The target is adenine methyltransferase.

Target sequence: MNDRLDLDFGHNEINHDTSDDYYTPPFIFEALGVKFDMDVCAPPGGIPWIPAKRCLTIIEDGLVTPWIGTIWCNPPFSNISPWIEKMRSHGNGIGLVGISKSAWCNRAWQSADAVMILPSNLKFIRANGNVESILTATMLLGYGSLCSEAMIASKLGRVR

Starting minibinder: GESAEEAFERLLEEFEEALEEMEGGSPVEIYYVFEEVYERVESAQKRSGASREESSRYIARAFEAYMRAMRRRMERRDDWWRSSRRSRRRS

Co-folded model of the target and the binder:
Amino acid sequence: MNDRLDLDFGHNEINHDTSDDYYTPPFIFEALGVKFDMDVCAPPGGIPWIPAKRCLTIIEDGLVTPWIGTIWCNPPFSNISPWIEKMRSHGNGIGLVGISKSAWCNRAWQSADAVMILPSNLKFIRANGNVESILTATMLLGYGSLCSEAMIASKLGRVR
Amino acid sequence: GESAEEAFERLLEEFEEALEEMEGGSPVEIYYVFEEVYERVESAQKRSGASREESSRYIARAFEAYMRAMRRRMERRDDWWRSSRRSRRRS
Repeated sequence: MNDRLDLDFGHNEINHDTSDDYYTPPFIFEALGVKFDMDVCAPPGGIPWIPAKRCLTIIEDGLVTPWIGTIWCNPPFSNISPWIEKMRSHGNGIGLVGISKSAWCNRAWQSADAVMILPSNLKFIRANGNVESILTATMLLGYGSLCSEAMIASKLGRVR
Repeated sequence: GESAEEAFERLLEEFEEALEEMEGGSPVEIYYVFEEVYERVESAQKRSGASREESSRYIARAFEAYMRAMRRRMERRDDWWRSSRRSRRRS
């Protein structure tokens, strides 16, 4: 056992680095104006203000279940890479991810049709109800022309 | 004066009443009411010196009420988050 791993001491102390505890606030969805067919990485019970006809939770497993239509994806930080690859191959969706120096982030930056960095002071809702910003900078990734145009029209930030 | 617990309960009651009054409110409007009660509970906690464990219980109760209200609206108004004129005319 590597003692340096004691920083992740006990499963009940953690989720410091996971995005599944941070819910995107409603004004983001209002600004985007997209009606999603699926929220593919939803917490149990889903997030009611996300305008999606269906949600996939850990029970359905969004990596295994086929995606249909325009999707919203806020993937867990602990396993982002396969979600980004599925978004790219699906080609029709918007994802919210943290910015990092990891290889998946470089691939996402190069493969997405649109990229928009979100404001550093953007506050998220946590599952416990706290309203707070995340230390990691975040961005939206758009795949497909519908989603790219929606990101531009939203005026939430500059799109590349 | 009002104890921390009394302040937290009053803030929750005011929030729940606001949720009932906002049956036609947009997701953004309802969220900002929740954000306001969150900030007021935090302010009351700091002013009173109450434990963060105590104030966190009230925030969790407010959040559950908020989530329940949002889910009820979604079930009754399957198009309430839509903004397109074409969507409005089709429903």

Every structure and binding effect described here comes from computation, not measurement.

## Trial 1: Y31H

Binder Y31, in helix 2, rests against target P25, P26 and I125. Does Y31H weaken predicted binding?

Result: No, predicted binding is about the same, and the starting design remains the reference. Histidine reaches the same partners, and binder P27 picks up target P26. Another flat ring can apparently do tyrosine's job.

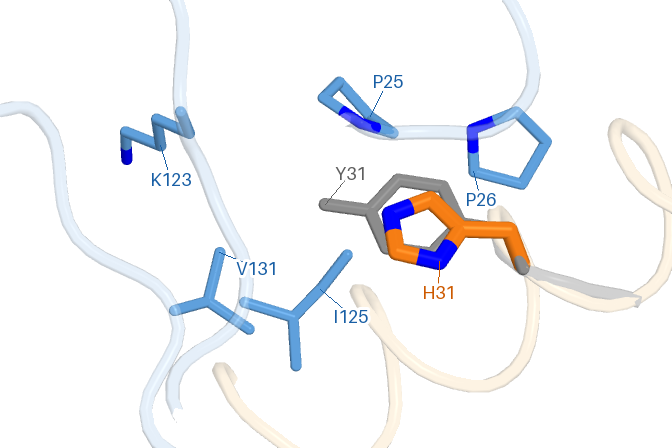
Y31H near target P25, P26 and I125, with the old side chain gray, the new one orange and target residues blue. The close-ups each come from a single predicted structure, whose polar contacts are dashed; a bond that most other predictions lack is treated as absent in the text.

## Trial 2: Y31V

Now valine replaces that same ring beside target P25, P26 and I125. What is your call on Y31V: keep, cut or indifferent?

Result: Cut; predicted binding is far worse. No reliable pose emerges. Since histidine is tolerated, the likely trouble is that short, branched valine lacks a ring's reach and flat face.

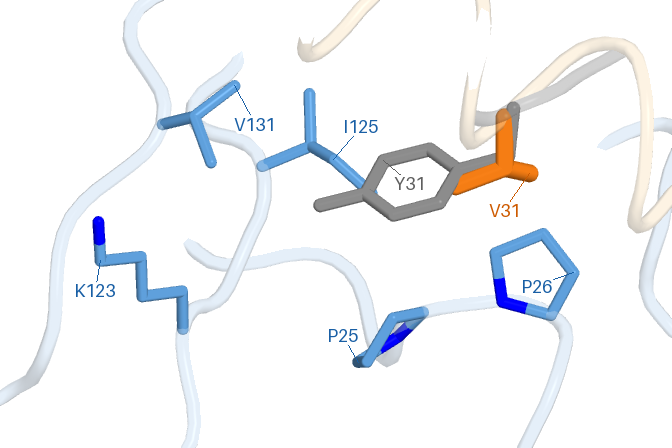
Y31V beside target P25, P26 and I125.

## Trial 3: F63I

Binder F63, in helix 3, touches target Y23, I125, A127 and G129. Should we prioritize F63I when choosing binders to make?

Result: No, deprioritize it; predicted binding falls sharply. The binder cannot be placed with confidence. Isoleucine is also hydrophobic, so this patch probably depends on the ring's size and shape.

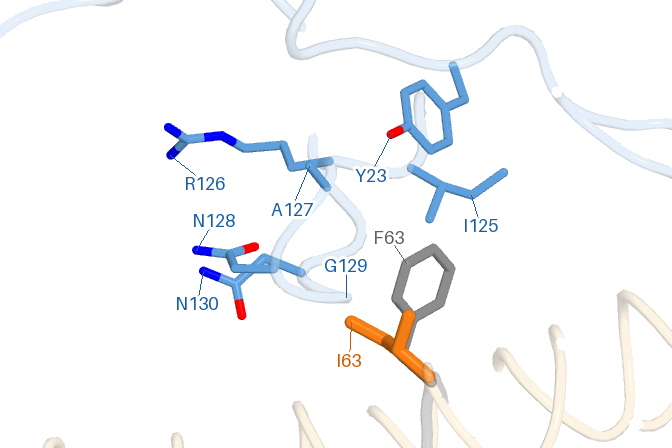
F63I with target Y23, I125, A127 and G129.

## Trial 4: S87A

Binder S87, in helix 4, makes no lasting contact with the target. Does S87A improve predicted binding, or is it a liability?

Result: Neither; it is computed to be neutral and is left behind. Alanine does not engage the target either, so the lost hydroxyl presumably matters little.

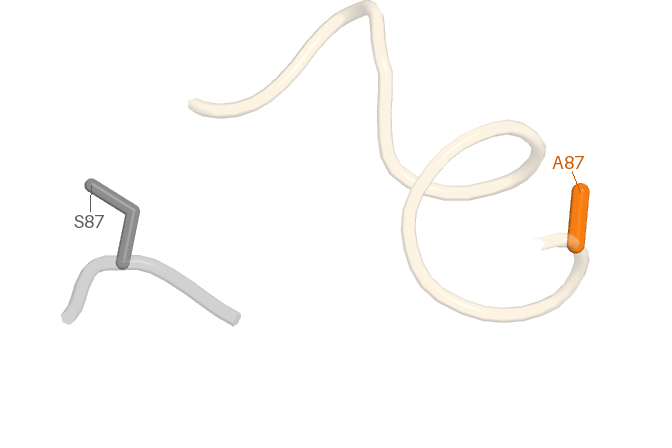
S87A, with no target residue near enough to draw.

## Trial 5: M67P

Binder M67, in helix 3, lies against target P48 and W49. Is M67P a predicted gain-of-affinity edit?

Result: No, predicted affinity drops steeply, and methionine stays. There is no dependable pose to inspect. Proline lacks the backbone NH that a helix uses for hydrogen bonding, so it may distort helix 3 besides removing methionine's packing.

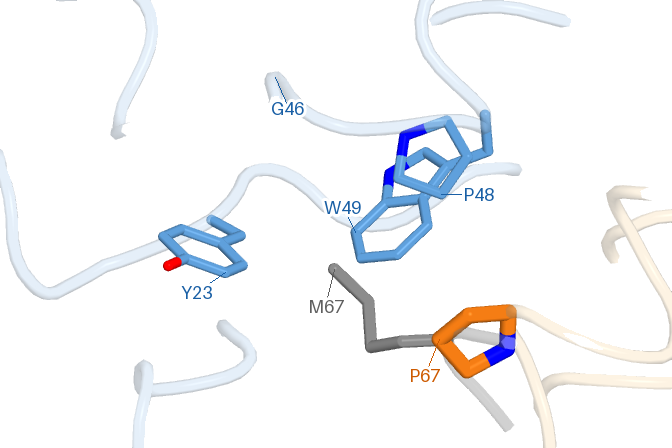
M67P near target P48 and W49.

## Trial 6: Y66F

Next door in helix 3, binder Y66 also touches target W49. Is Y66F expected to make a weaker binder?

Result: No, the prediction is a stronger one, and it becomes the reference. F66 still meets W49, so the contacts do not explain the gain. Perhaps removing the hydroxyl avoids the cost of partly burying a polar group.

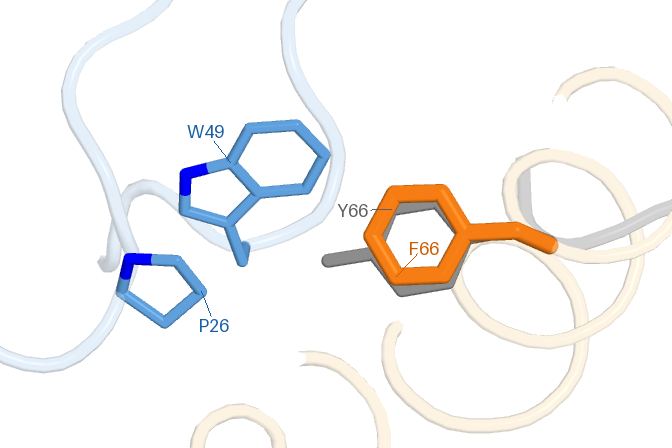
Y66F with target P26 and W49.

## Trial 7: W81Y

W81, in a binder loop, leans on target P51. Keep W81Y, cut it, or stay indifferent?

Result: Indifferent; predicted binding is flat, and the reference retains tryptophan. Y81 leaves P51 and only grazes target K35, while binder P27 gains target P26. The loop's contact with P51 appears dispensable.

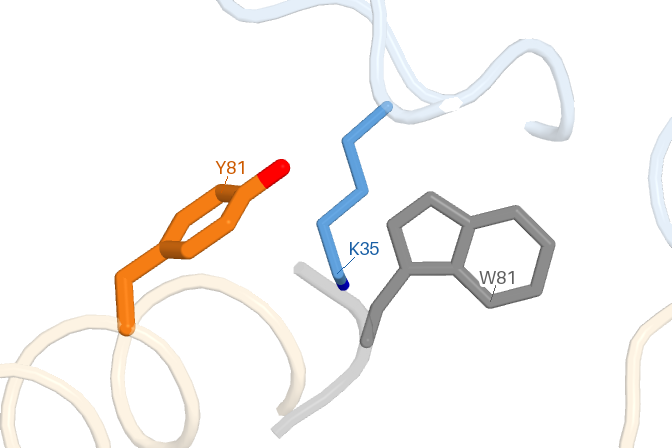
W81Y beside target K35.

## Trial 8: R71V

In the reference, binder R71 of helix 3 hydrogen-bonds to the backbone of target G46 and touches target P48. Does R71V deserve priority?

Result: Not particularly; predicted binding holds level, and the reference stands. Valine loses the hydrogen bond but still meets P48. That bond probably adds little, perhaps because water competes for it.

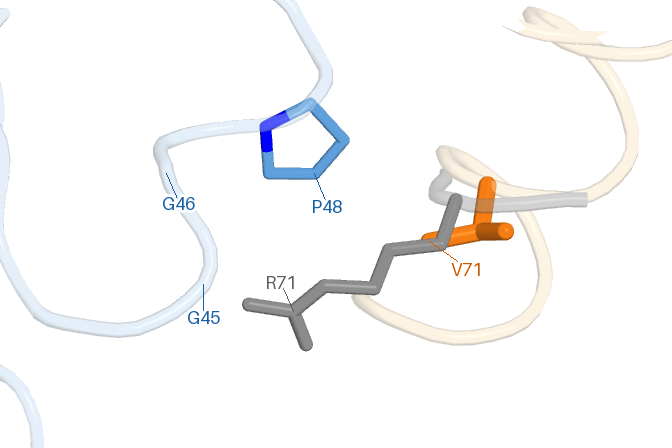
R71V near target G45, G46 and P48.

## Trial 9: F34S

Binder F34, in helix 2, covers target G129 and V131. Is F34S a predicted improvement or a liability?

Result: A serious predicted liability, so it is dropped. The complex has no trustworthy arrangement. Small, polar serine likely cannot replace the broad surface the ring lays against this target strand.

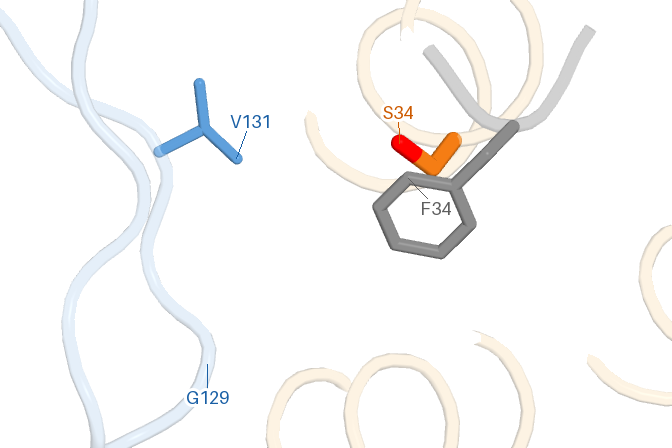
F34S with target G129 and V131.

## Trial 10: F34Y

Return to binder F34, over target G129 and V131, and add a hydroxyl. Does F34Y gain affinity in the prediction?

Result: Yes, predicted affinity improves, and the reference now carries Y66F+F34Y. Tyrosine preserves both contacts and adds a hydrogen bond to the backbone of G129, the likely source of the gain. Having no side chain, glycine leaves its backbone easy to approach.

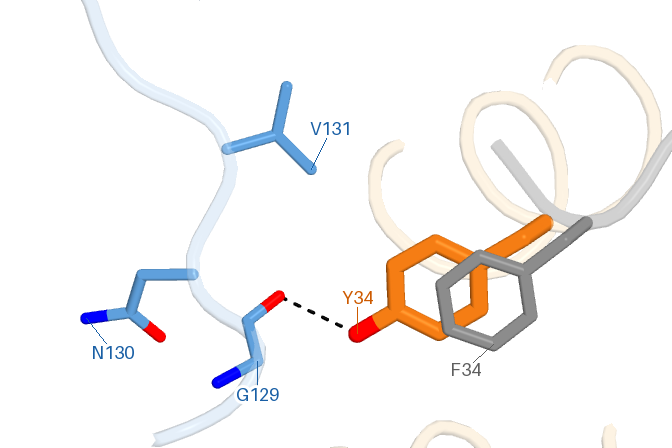
F34Y with target G129, N130 and V131.

## Trial 11: R86G

Binder R86, in helix 4, has no consistent partner on the target. Does R86G weaken modelled binding?

Result: No, modelled binding is essentially unchanged, and the edit is not adopted. G86 has no partner either, but the pose shifts: binder W80 meets target P51, and binder W81 reaches target A52 and K53. Extra contacts need not mean a better design.

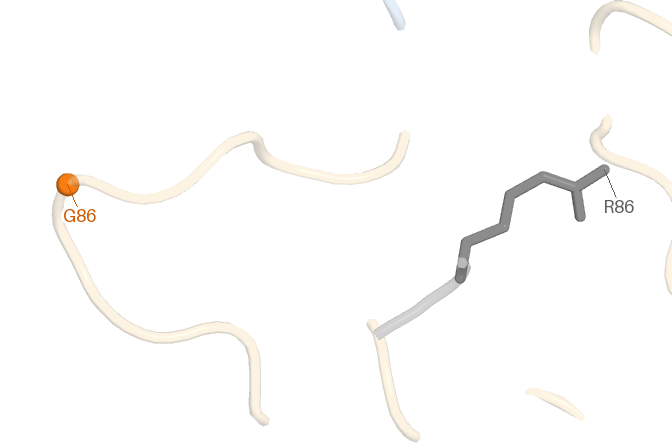
R86G, with no target residue close enough to show.

## Trial 12: Y38L

Binder Y38, in helix 2, sits against target N130 and V131. Your call on Y38L: keep, cut or indifferent?

Result: Indifferent; computed binding is flat, so tyrosine stays. Leucine holds only V131, and binder E39 loses its salt bridge to target K123. Meanwhile binder P27 gains target P26 and W49, and binder Y31 gains target V131. These changes may offset one another.

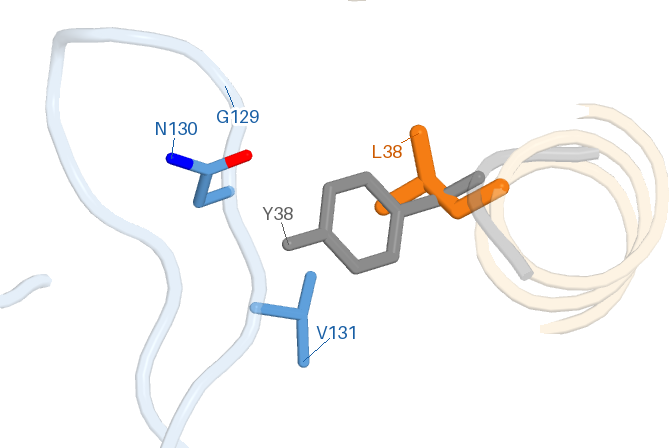
Y38L beside target G129, N130 and V131.

## Trial 13: E64R

Binder E64 belongs to helix 3 but has no stable target contact. Should we put the charge reversal E64R high on our list?

Result: There is no particular reason to; predicted binding is similar, and the reference stands. Arginine finds no steady partner either, suggesting that charge here matters little to the interface.

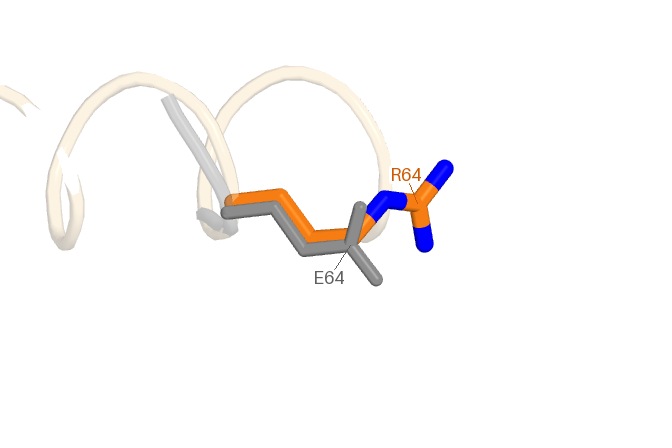
E64R, with no target residue within drawing range.

## Trial 14: W81F

In the current reference, the binder's loop residue W81 touches target E30 and P51. Does W81F help predicted binding or hurt it?

Result: Neither; the prediction is neutral, and tryptophan remains. Phenylalanine keeps P51 and lets go of E30. With tyrosine also tolerated, tryptophan's larger ring system seems unnecessary.

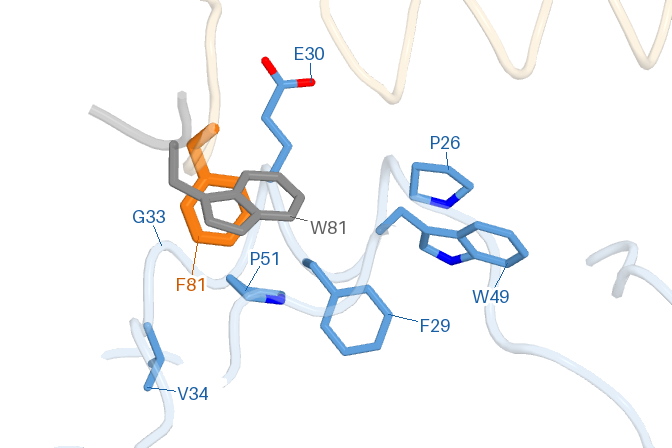
W81F with nearby target residues, including E30, W49 and P51.

## Trial 15: V28T

Binder V28, in helix 2, nestles against target P26, F27 and E30. Is V28T expected to raise affinity?

Result: No, expected affinity is about the same, and valine stays. Threonine loses P26, still touches F27, and hydrogen-bonds to E30 and the backbone of F27. The new bonds may only repay the cost of taking its hydroxyl out of water.

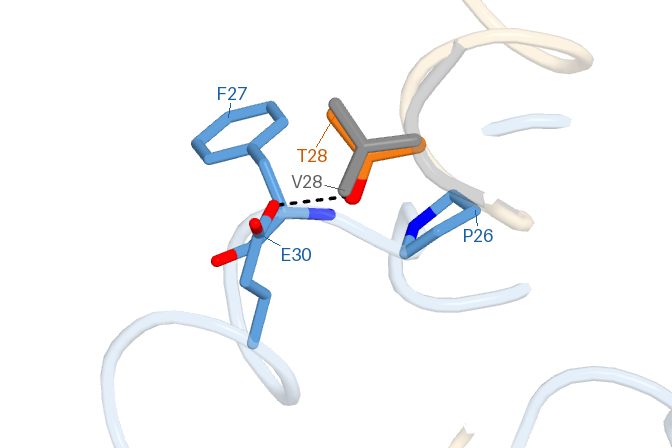
V28T near target P26, F27 and E30.

## The best design

The best design overall is Y66F+F34Y, predicted to bind better than the start and modelled with a confident interface.

Final sequence: GESAEEAFERLLEEFEEALEEMEGGSPVEIYYVYEEVYERVESAQKRSGASREESSRYIARAFEAFMRAMRRRMERRDDWWRSSRRSRRRS

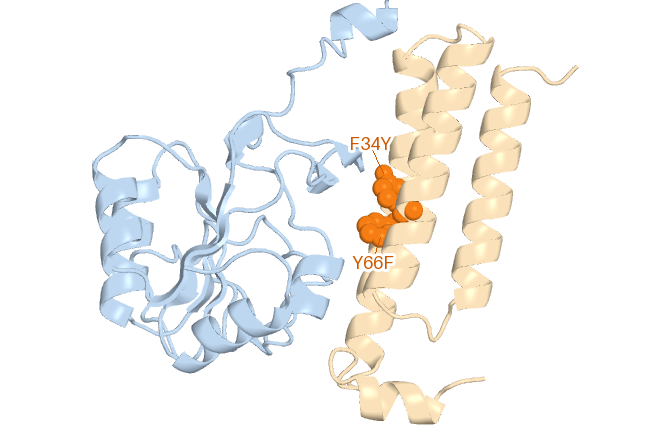
The whole final complex, with the target pale blue, the binder pale orange and the side chains from Y66F+F34Y as orange spheres.

## What does this target want?

The predictions favor aromatic rings presented by binder helices 2 and 3. Position 31 takes tyrosine or histidine against target P25, P26 and I125. Position 63 prefers phenylalanine to isoleucine against target I125, A127 and G129. Of the residues tried at position 34, tyrosine does best, covering target G129 and V131 while bonding to the backbone. At position 66, against target W49, phenylalanine beats tyrosine, so a hydroxyl must be judged site by site.

Binder M67, M70 and M74 supply further nonpolar packing around the target's P48 and W49 loop, although only M67 is tested, and only with proline. Binder positions 28, 38, 71 and 81 touch the target yet tolerate the replacements tried, and the edits at the noncontacting positions 64, 86 and 87 bring no predicted benefit.

What the predictions disfavor is trading the rings at binder positions 31, 34 and 63 for smaller, nonaromatic side chains, or putting proline into helix 3 at position 67.